Biochemist: The target is a type II toxin-antitoxin system RelE/ParE family toxin: MFTVMLHVDVASELASLPPTVRAKMIRLIDKLKINATALREPDSKPLGAGLFEIRTMGTEPGRGLYVYQKGKTIYLLRVFIKKTQKTPKQEMMLAFERLEEMLNEQEN

The starting binder is a nanobody: QVQLVESGGGLVQAGGSLRLSCAASGFTVSTYNNAWFRRAPGKEREFVAAIIASGGGKFYTDSVKGRFTISRDHAKNTVSLQMNSLRPEDTAVYYCATGSTSSLELYWGQGTRVTVSA

Computed backbone of the complex, before any changes:
């Protein structure tokens, strides 16, 4: 089983999702907790640099950006609604910034 | 206005090195996140490396980790990508990009072509 840790802004991002998208996203997060390495396309896709994307289906699909850490820990860094098939490059940059913040907090 | 100009691309044999440079104007490189992306023929742009404004943390795609180093020079207001142990698979147009968390879009340079021959 994996521990999923949320960046401080992710809780509000989840709450802001439309209810149906939020329910699907929570189910995917639960799958990550149970066995993250069993997830594969379409539910999870690697983006490079250790960054992965969980994906919901539908007319306004939700996305969650995450990374693996030591000790079967996952940092969930960003949750958003995707308007196109490709993840906007700025979302990757935001996820890296949040990862740096979480890593610096662990060093405290 | 934000402008980014890449340079340093060229033709190099496999195993060789190149240093790409990205000259920035209209902002200070230390205040924005900076990244390199690349586009191989027939493919989409893919992430290569980033350096984060606040902590200076560096992130690399797996295929370049250990071979490429991103850096910034505050005095020259530039971002650089040192590319060592180049492989033919590294052949692409390399783009410099910048943005902050408050920005909805990245600013892009024009790109510089890197060709690695076998």
């Amino acid at each position: 089983m994996f521990t999923v840790m949320l960046h401080v802004d992710v809780a509000s991002e989840l709450a802001s999702l439309p209810p149906t998208v939020r329910a699907k996203m929570i189910r995917l997060i639960d799958k990550l907790k149970i066995n993250a390495t069993a997830l594969r396309e379409p539910d999870s896709k690697p983006l490079g640099a250790g960054l992965f994307e969980i994906r919901t289906m539908g007319t306004e699909p939700g996305r969650g950006l995450y990374v693996y850490q030591k000790g079967k820990t996952i940092y969930l860094l960003r949750v958003f609604i995707k308007k196109t098939q490709k993840t906007p490059k700025q979302e990757m940059m935001l996820a890296f910034e949040r990862l740096e913040e979480m890593l610096n907090e662990q060093e405290n | 206005q934000v402008q980014l100009v890449e340079s340093g691309g060229g033709l190099v044999q496999a195993g060789g090195s190149l240093r790409l440079s990205c000259a920035a104007s209209g902002f200070t490189v230390s205040t924005y996140n900076n990244a390199w992306f690349r586009r191989a023929p027939g493919k989409e742009r893919e992430f290569v490396a980033a350096i984060i404004a606040s902590g200076g943390g560096k992130f690399y795609t797996d295929s370049v980790k250990g071979r490429f180093t991103i850096s910034r020079d505050h005095a020259k207001n530039t971002v650089s990508l040192q590319m060592n142990s180049l492989r033919p698979e590294d052949t692409a147009v390399y783009y410099c990009a910048t943005g902050s968390t408050s920005s909805l879009e990245l600013y892009w340079g024009q790109g510089t072509r890197v060709t690695v021959s076998a």

Structural biologist: Every structure and binding outcome here comes from prediction, not measurement.

Biochemist: Numbering each chain sequentially, does the binder's A50E, G99Y variant show enhanced affinity over the starting design?

Structural biologist: No, predicted affinity is greatly diminished. Ala50 in CDR2 rests against the target's Met93, while Gly99 in CDR3 has no steady contact. The variant finds no reliable binding pose. Burying a charge beside methionine could be responsible, but the two mutations can't be separated.

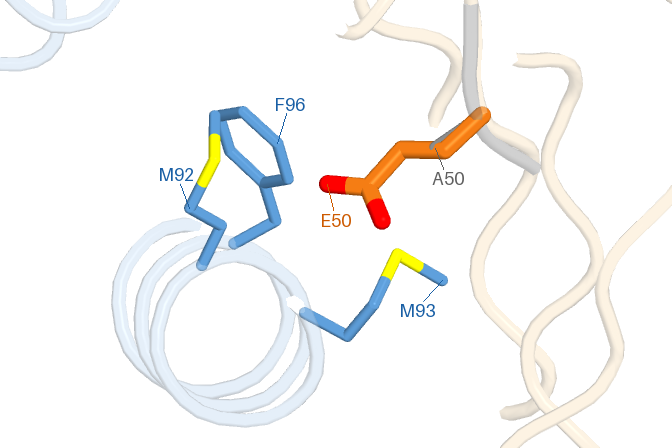
A50E overlaid on the earlier pose, with the old side chain gray, the new one orange, and target Met92, Met93 and Phe96 blue. In every panel, a dashed line is a polar contact in that particular model; the text follows the consensus of the predictions, so the two can differ.

Biochemist: Would the T101S variant bind less well than the incumbent?

Structural biologist: No, it is predicted to bind better, and becomes the incumbent. Thr101 in CDR3 presses against the target's Glu97; serine only grazes Gln90, Leu94 and Glu97. Dropping the methyl while keeping the hydroxyl may let the loop settle more comfortably.

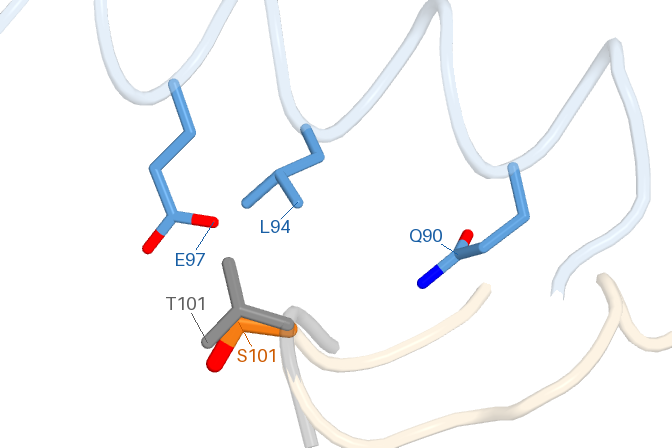
T101S beside target Gln90, Leu94 and Glu97.

Biochemist: What is your verdict on S101N: a help, a hindrance, or neither?

Structural biologist: A major hindrance to predicted binding. Serine's light contacts with the target helix give way to an uncertain pose. The larger amide probably fits poorly here, and Ser101 stays.

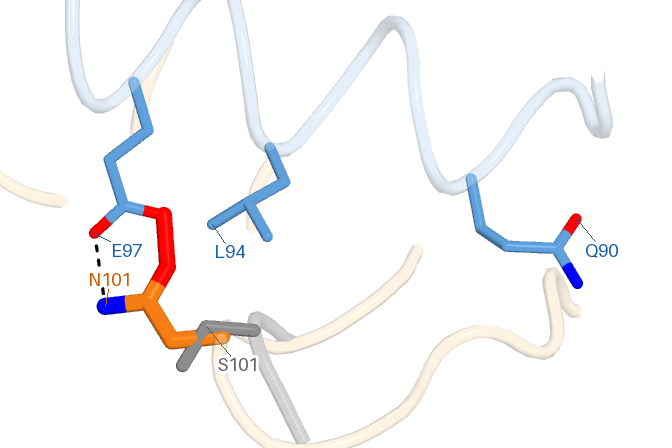
S101N with target Gln90, Leu94 and Glu97.

Biochemist: How would binding shift if the binder took on G57D?

Structural biologist: It is expected to weaken sharply. The backbone of Gly57 in CDR2 hydrogen-bonds to the target's Glu100, and with aspartate no convincing complex emerges. The new carboxylate may repel Glu100, or the loop may need glycine's flexibility.

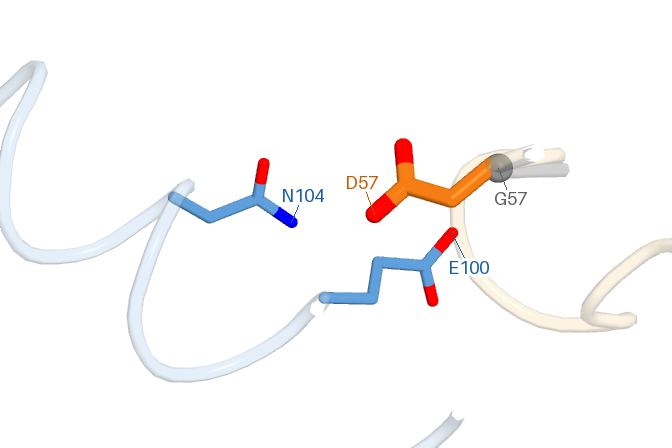
G57D overlaid on the earlier pose, near target Glu100 and Asn104.

Biochemist: Is N33T a gain-of-affinity mutation?

Structural biologist: No, it reduces predicted affinity. Asn33 in CDR1 just brushes the target's Met93 and Glu97. Threonine packs against both and hydrogen-bonds to Glu97, but the binder's Ala50 loses Met93, and its Ser54 and Gly55 lose their bonds to target Glu100. The local gain seems to cost more elsewhere.

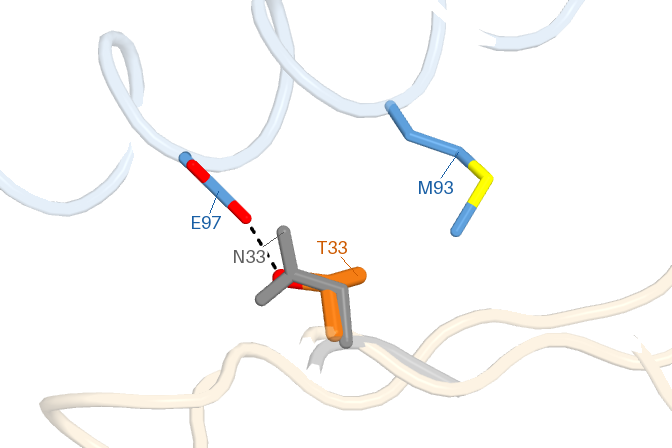
N33T beside target Met93 and Glu97.

Biochemist: Is binding diminished in the F59I variant?

Structural biologist: Yes, greatly, in the prediction. Phe59 in CDR2 lies against the target's Phe96 and Leu99, whereas isoleucine reaches only Phe96. The binder's Ser54, Gly55 and Gly56 also lose their hydrogen bonds to target Glu100. The broad ring probably both covers this hydrophobic patch and positions the loop.

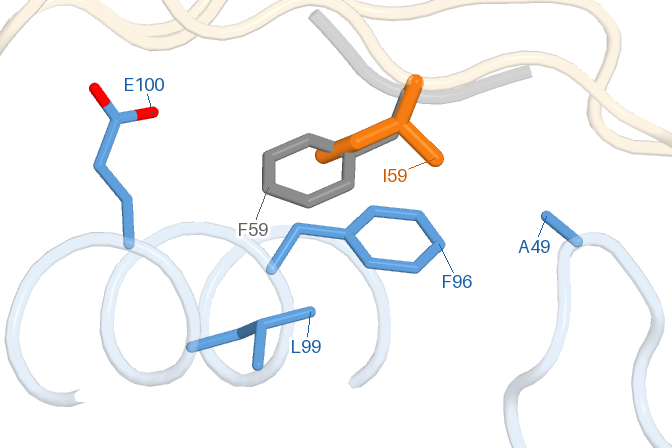
F59I with target Ala49, Phe96, Leu99 and Glu100.

Biochemist: Does the N33R variant show enhanced affinity over the incumbent?

Structural biologist: No, computed affinity is much diminished. Asparagine sits lightly against the target's Met93 and Glu97; with arginine, the binder has no dependable placement. A salt bridge to Glu97 looks plausible on paper, but there may be no room for so long a side chain.

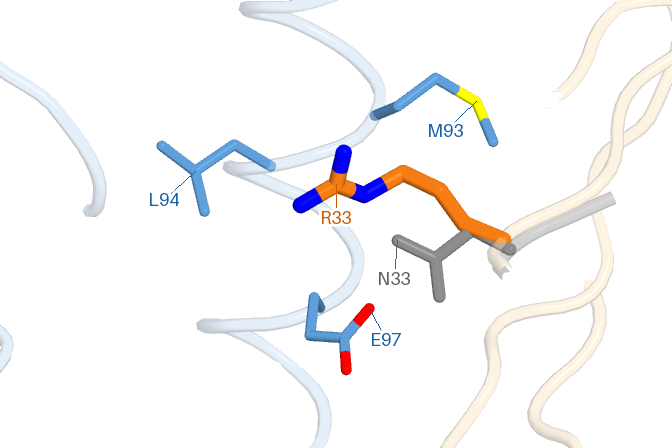
N33R near target Met93, Leu94 and Glu97.

Biochemist: Would a design with N34Y and S102Q bind less well?

Structural biologist: Yes, it is predicted to bind less well. Position 34 in CDR1 skims the target's Met93 either way, and position 102 in CDR3 has no steady contact before or after. However, the binder's Ser100 and Ser103 lose backbone hydrogen bonds to target Gln90, suggesting that one or both mutations shift CDR3.

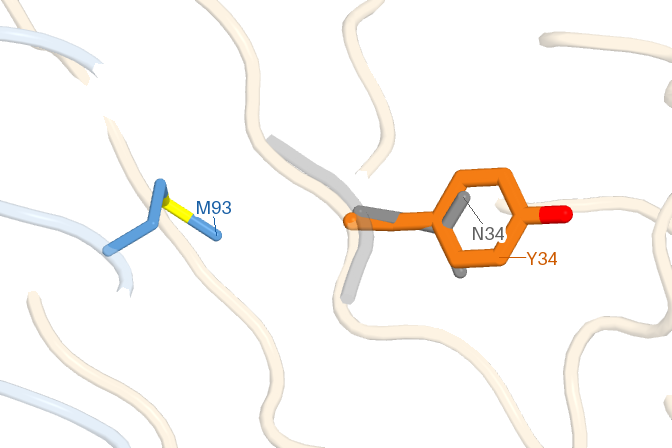
N34Y with target Met93.

Biochemist: Is L106E a help, a hindrance, or neither?

Structural biologist: A severe hindrance, as modelled. Leu106 in CDR3 nestles against the target's Lys89, Gln90 and Met93, and the glutamate variant has no trustworthy pose. Despite the nearby lysine, this spot appears to need nonpolar packing more than an opposite charge.

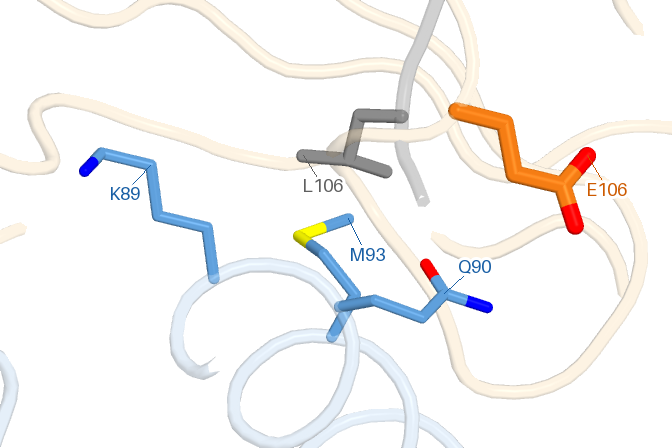
L106E overlaid on the earlier pose, with target Lys89, Gln90 and Met93.

Biochemist: How would binding shift with S102E and L104I together?

Structural biologist: It would likely weaken, by the prediction. In CDR3, position 102 still has no steady partner, and isoleucine at 104 grazes the target's Gln90 just as leucine does. The contacts don't explain the loss.

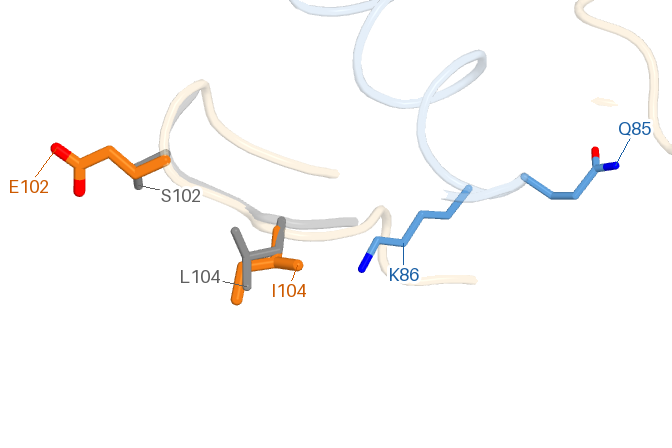
L104I and S102E with target Gln85 and Lys86.

Biochemist: Do T31S and G99F together give a gain of affinity?

Structural biologist: Yes, predicted affinity improves, and both carry forward. Position 31 in CDR1 makes no steady contact either way, but Phe99 covers the target's Gln90, Met93 and Leu94, where glycine offers no packing. The binder's Ser101 gains a hydrogen bond to target Glu97, although its Ser54, Gly55 and Gly56 lose theirs to Glu100. The new packing may outweigh those losses, but this design isolates neither mutation.

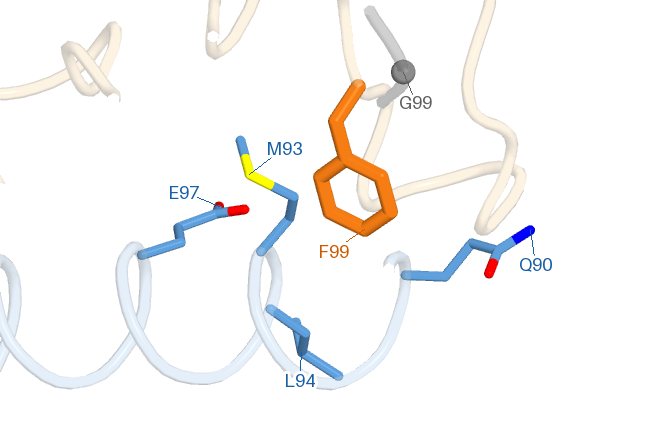
G99F with target Gln90, Met93, Leu94 and Glu97.

Biochemist: Is binding diminished in the I52V, G57D variant?

Structural biologist: Yes, modelled binding drops steeply. In the incumbent's CDR2, Ile52 contacts the target's Phe96, Glu97 and Glu100, and Gly57 bonds to Glu100. The variant can't be placed reliably. G57D alone has that effect in the earlier design, so this says little about valine.

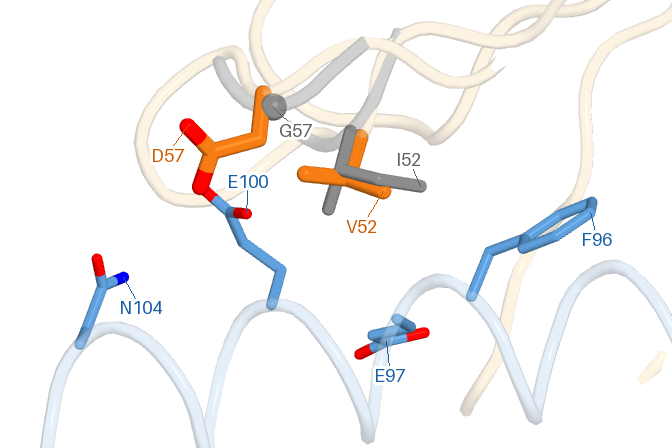
I52V and G57D overlaid on the earlier pose, near target Phe96, Glu97, Glu100 and Asn104.

Biochemist: Does the N33S variant show enhanced affinity over the incumbent?

Structural biologist: Yes, predicted affinity is enhanced, and this design takes over. By now Asn33 hydrogen-bonds to the target's Glu97; serine keeps that bond and adds packing. The binder's Phe99 also reaches Glu97, and its Leu104 settles against target Gln90. A small, unbranched side chain may allow a closer fit than threonine or arginine, though those results come from a binder without Phe99.

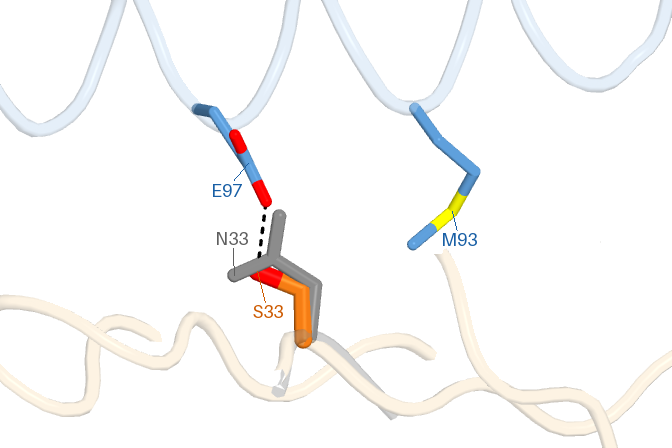
N33S beside target Met93 and Glu97.

Biochemist: Would the A50L variant bind less well?

Structural biologist: Yes, far less well, according to the prediction. Leucine keeps alanine's contact with the target's Met93 and adds Phe96, while the binder's Phe37 also reaches Met93. Those gains don't explain the drop. Perhaps the extra bulk crowds an already snug interface.

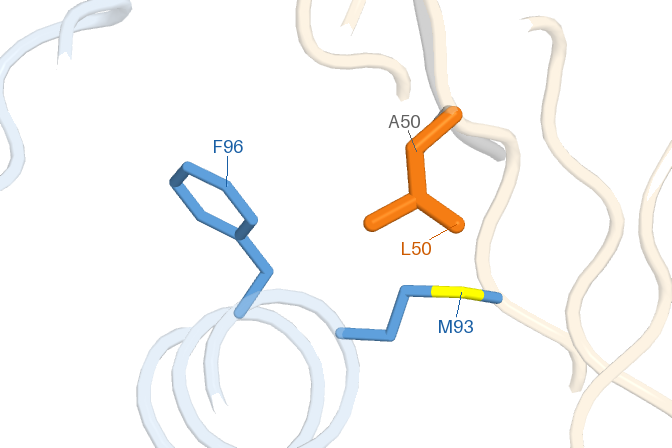
A50L beside target Met93 and Phe96.

Biochemist: And your verdict on I52K: help, hindrance, or neither?

Structural biologist: A large predicted hindrance. Isoleucine fits against the target's Phe96, Glu97 and Glu100, whereas lysine leaves the pose unresolved. The glutamates might seem to invite a positive charge, but their nonpolar stems and the neighbouring ring probably suit a hydrophobic partner.

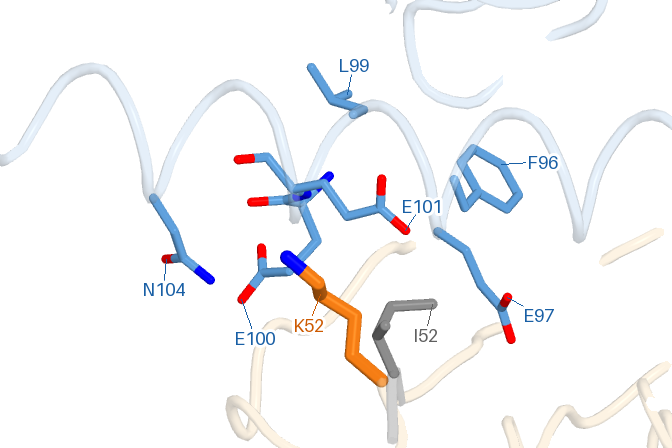
I52K overlaid on the earlier pose, with target residues including Phe96, Glu97 and Glu100.

Biochemist: How would binding shift if the binder took on F99M?

Structural biologist: It is expected to weaken. Phe99 spans the target's Gln90, Met93, Leu94 and Glu97; methionine retains only Gln90 and Met93, and the binder's Leu104 loses its packing against Gln90. The ring's breadth seems to matter beyond hydrophobicity alone.

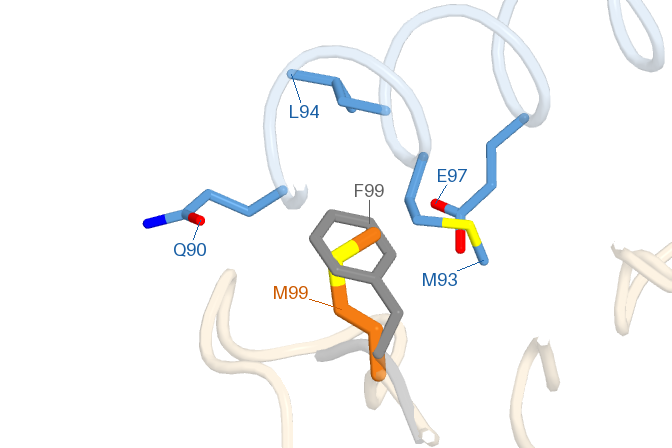
F99M with target Gln90, Met93, Leu94 and Glu97.

Biochemist: Is N34F a gain-of-affinity mutation?

Structural biologist: No, computed affinity is about unchanged, so the incumbent stays. Asparagine and phenylalanine both make only marginal contact with the target's Met93, so the side chain probably points away from the interface.

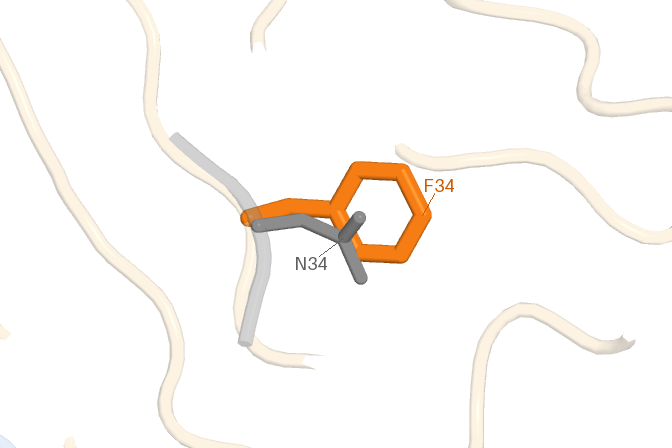
N34F, with no target residue close enough to be drawn.

Biochemist: Is binding diminished in the G57K, S101A variant?

Structural biologist: Yes, predicted binding is greatly diminished. Lys57 keeps the backbone bond to the target's Glu100 and adds packing against Glu100 and Leu103. Ala101 loses serine's hydrogen bond to target Glu97, merely brushing it and Leu94. Losing that hydroxyl, glycine's flexibility, or both could be responsible.

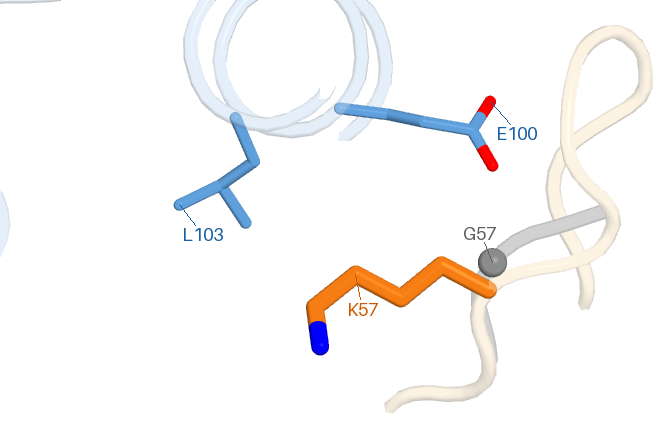
G57K beside target Glu100 and Leu103.

Biochemist: Which design comes out best overall?

Structural biologist: The one carrying T31S, N33S, G99F and T101S. It has a confidently modelled interface and is predicted to bind far better than the starting design: QVQLVESGGGLVQAGGSLRLSCAASGFTVSSYSNAWFRRAPGKEREFVAAIIASGGGKFYTDSVKGRFTISRDHAKNTVSLQMNSLRPEDTAVYYCATFSSSSLELYWGQGTRVTVSA

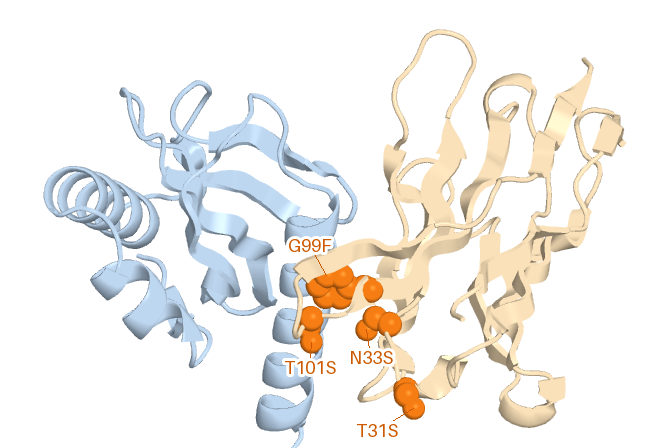
The whole final complex, with the target pale blue, the binder pale orange and the side chains that differ from the start as orange spheres.

Biochemist: What does this target want from a binder?

Structural biologist: The predictions favor a close, largely nonpolar fit along the target helix from Lys89 to Glu100. In CDR3, Phe99, Leu104 and Leu106 cover the target's Lys89, Gln90, Met93 and Leu94, with a ring preferred over methionine at 99. In CDR2, hydrophobic Ile52 and aromatic Phe59 meet target Phe96. The framework contributes too, although no mutation tests it: Phe47 also meets target Phe96, Glu44 forms a salt bridge with target Lys86, and Phe37, Arg45 and Trp108 surround target Lys89.

Between these, the predictions favor small binder residues: serines at 33 and 101 to hydrogen-bond with target Glu97, alanine at 50 against Met93, and glycine at 57 offering its backbone to Glu100. They argue against extra bulk at 33, 50 and 101, and against charges at 52 or 106, even with an opposite charge nearby. Every design with a charge at 57 also fares poorly. Added contacts alone are an unreliable guide, since a mutation can touch more of the target and still weaken predicted binding.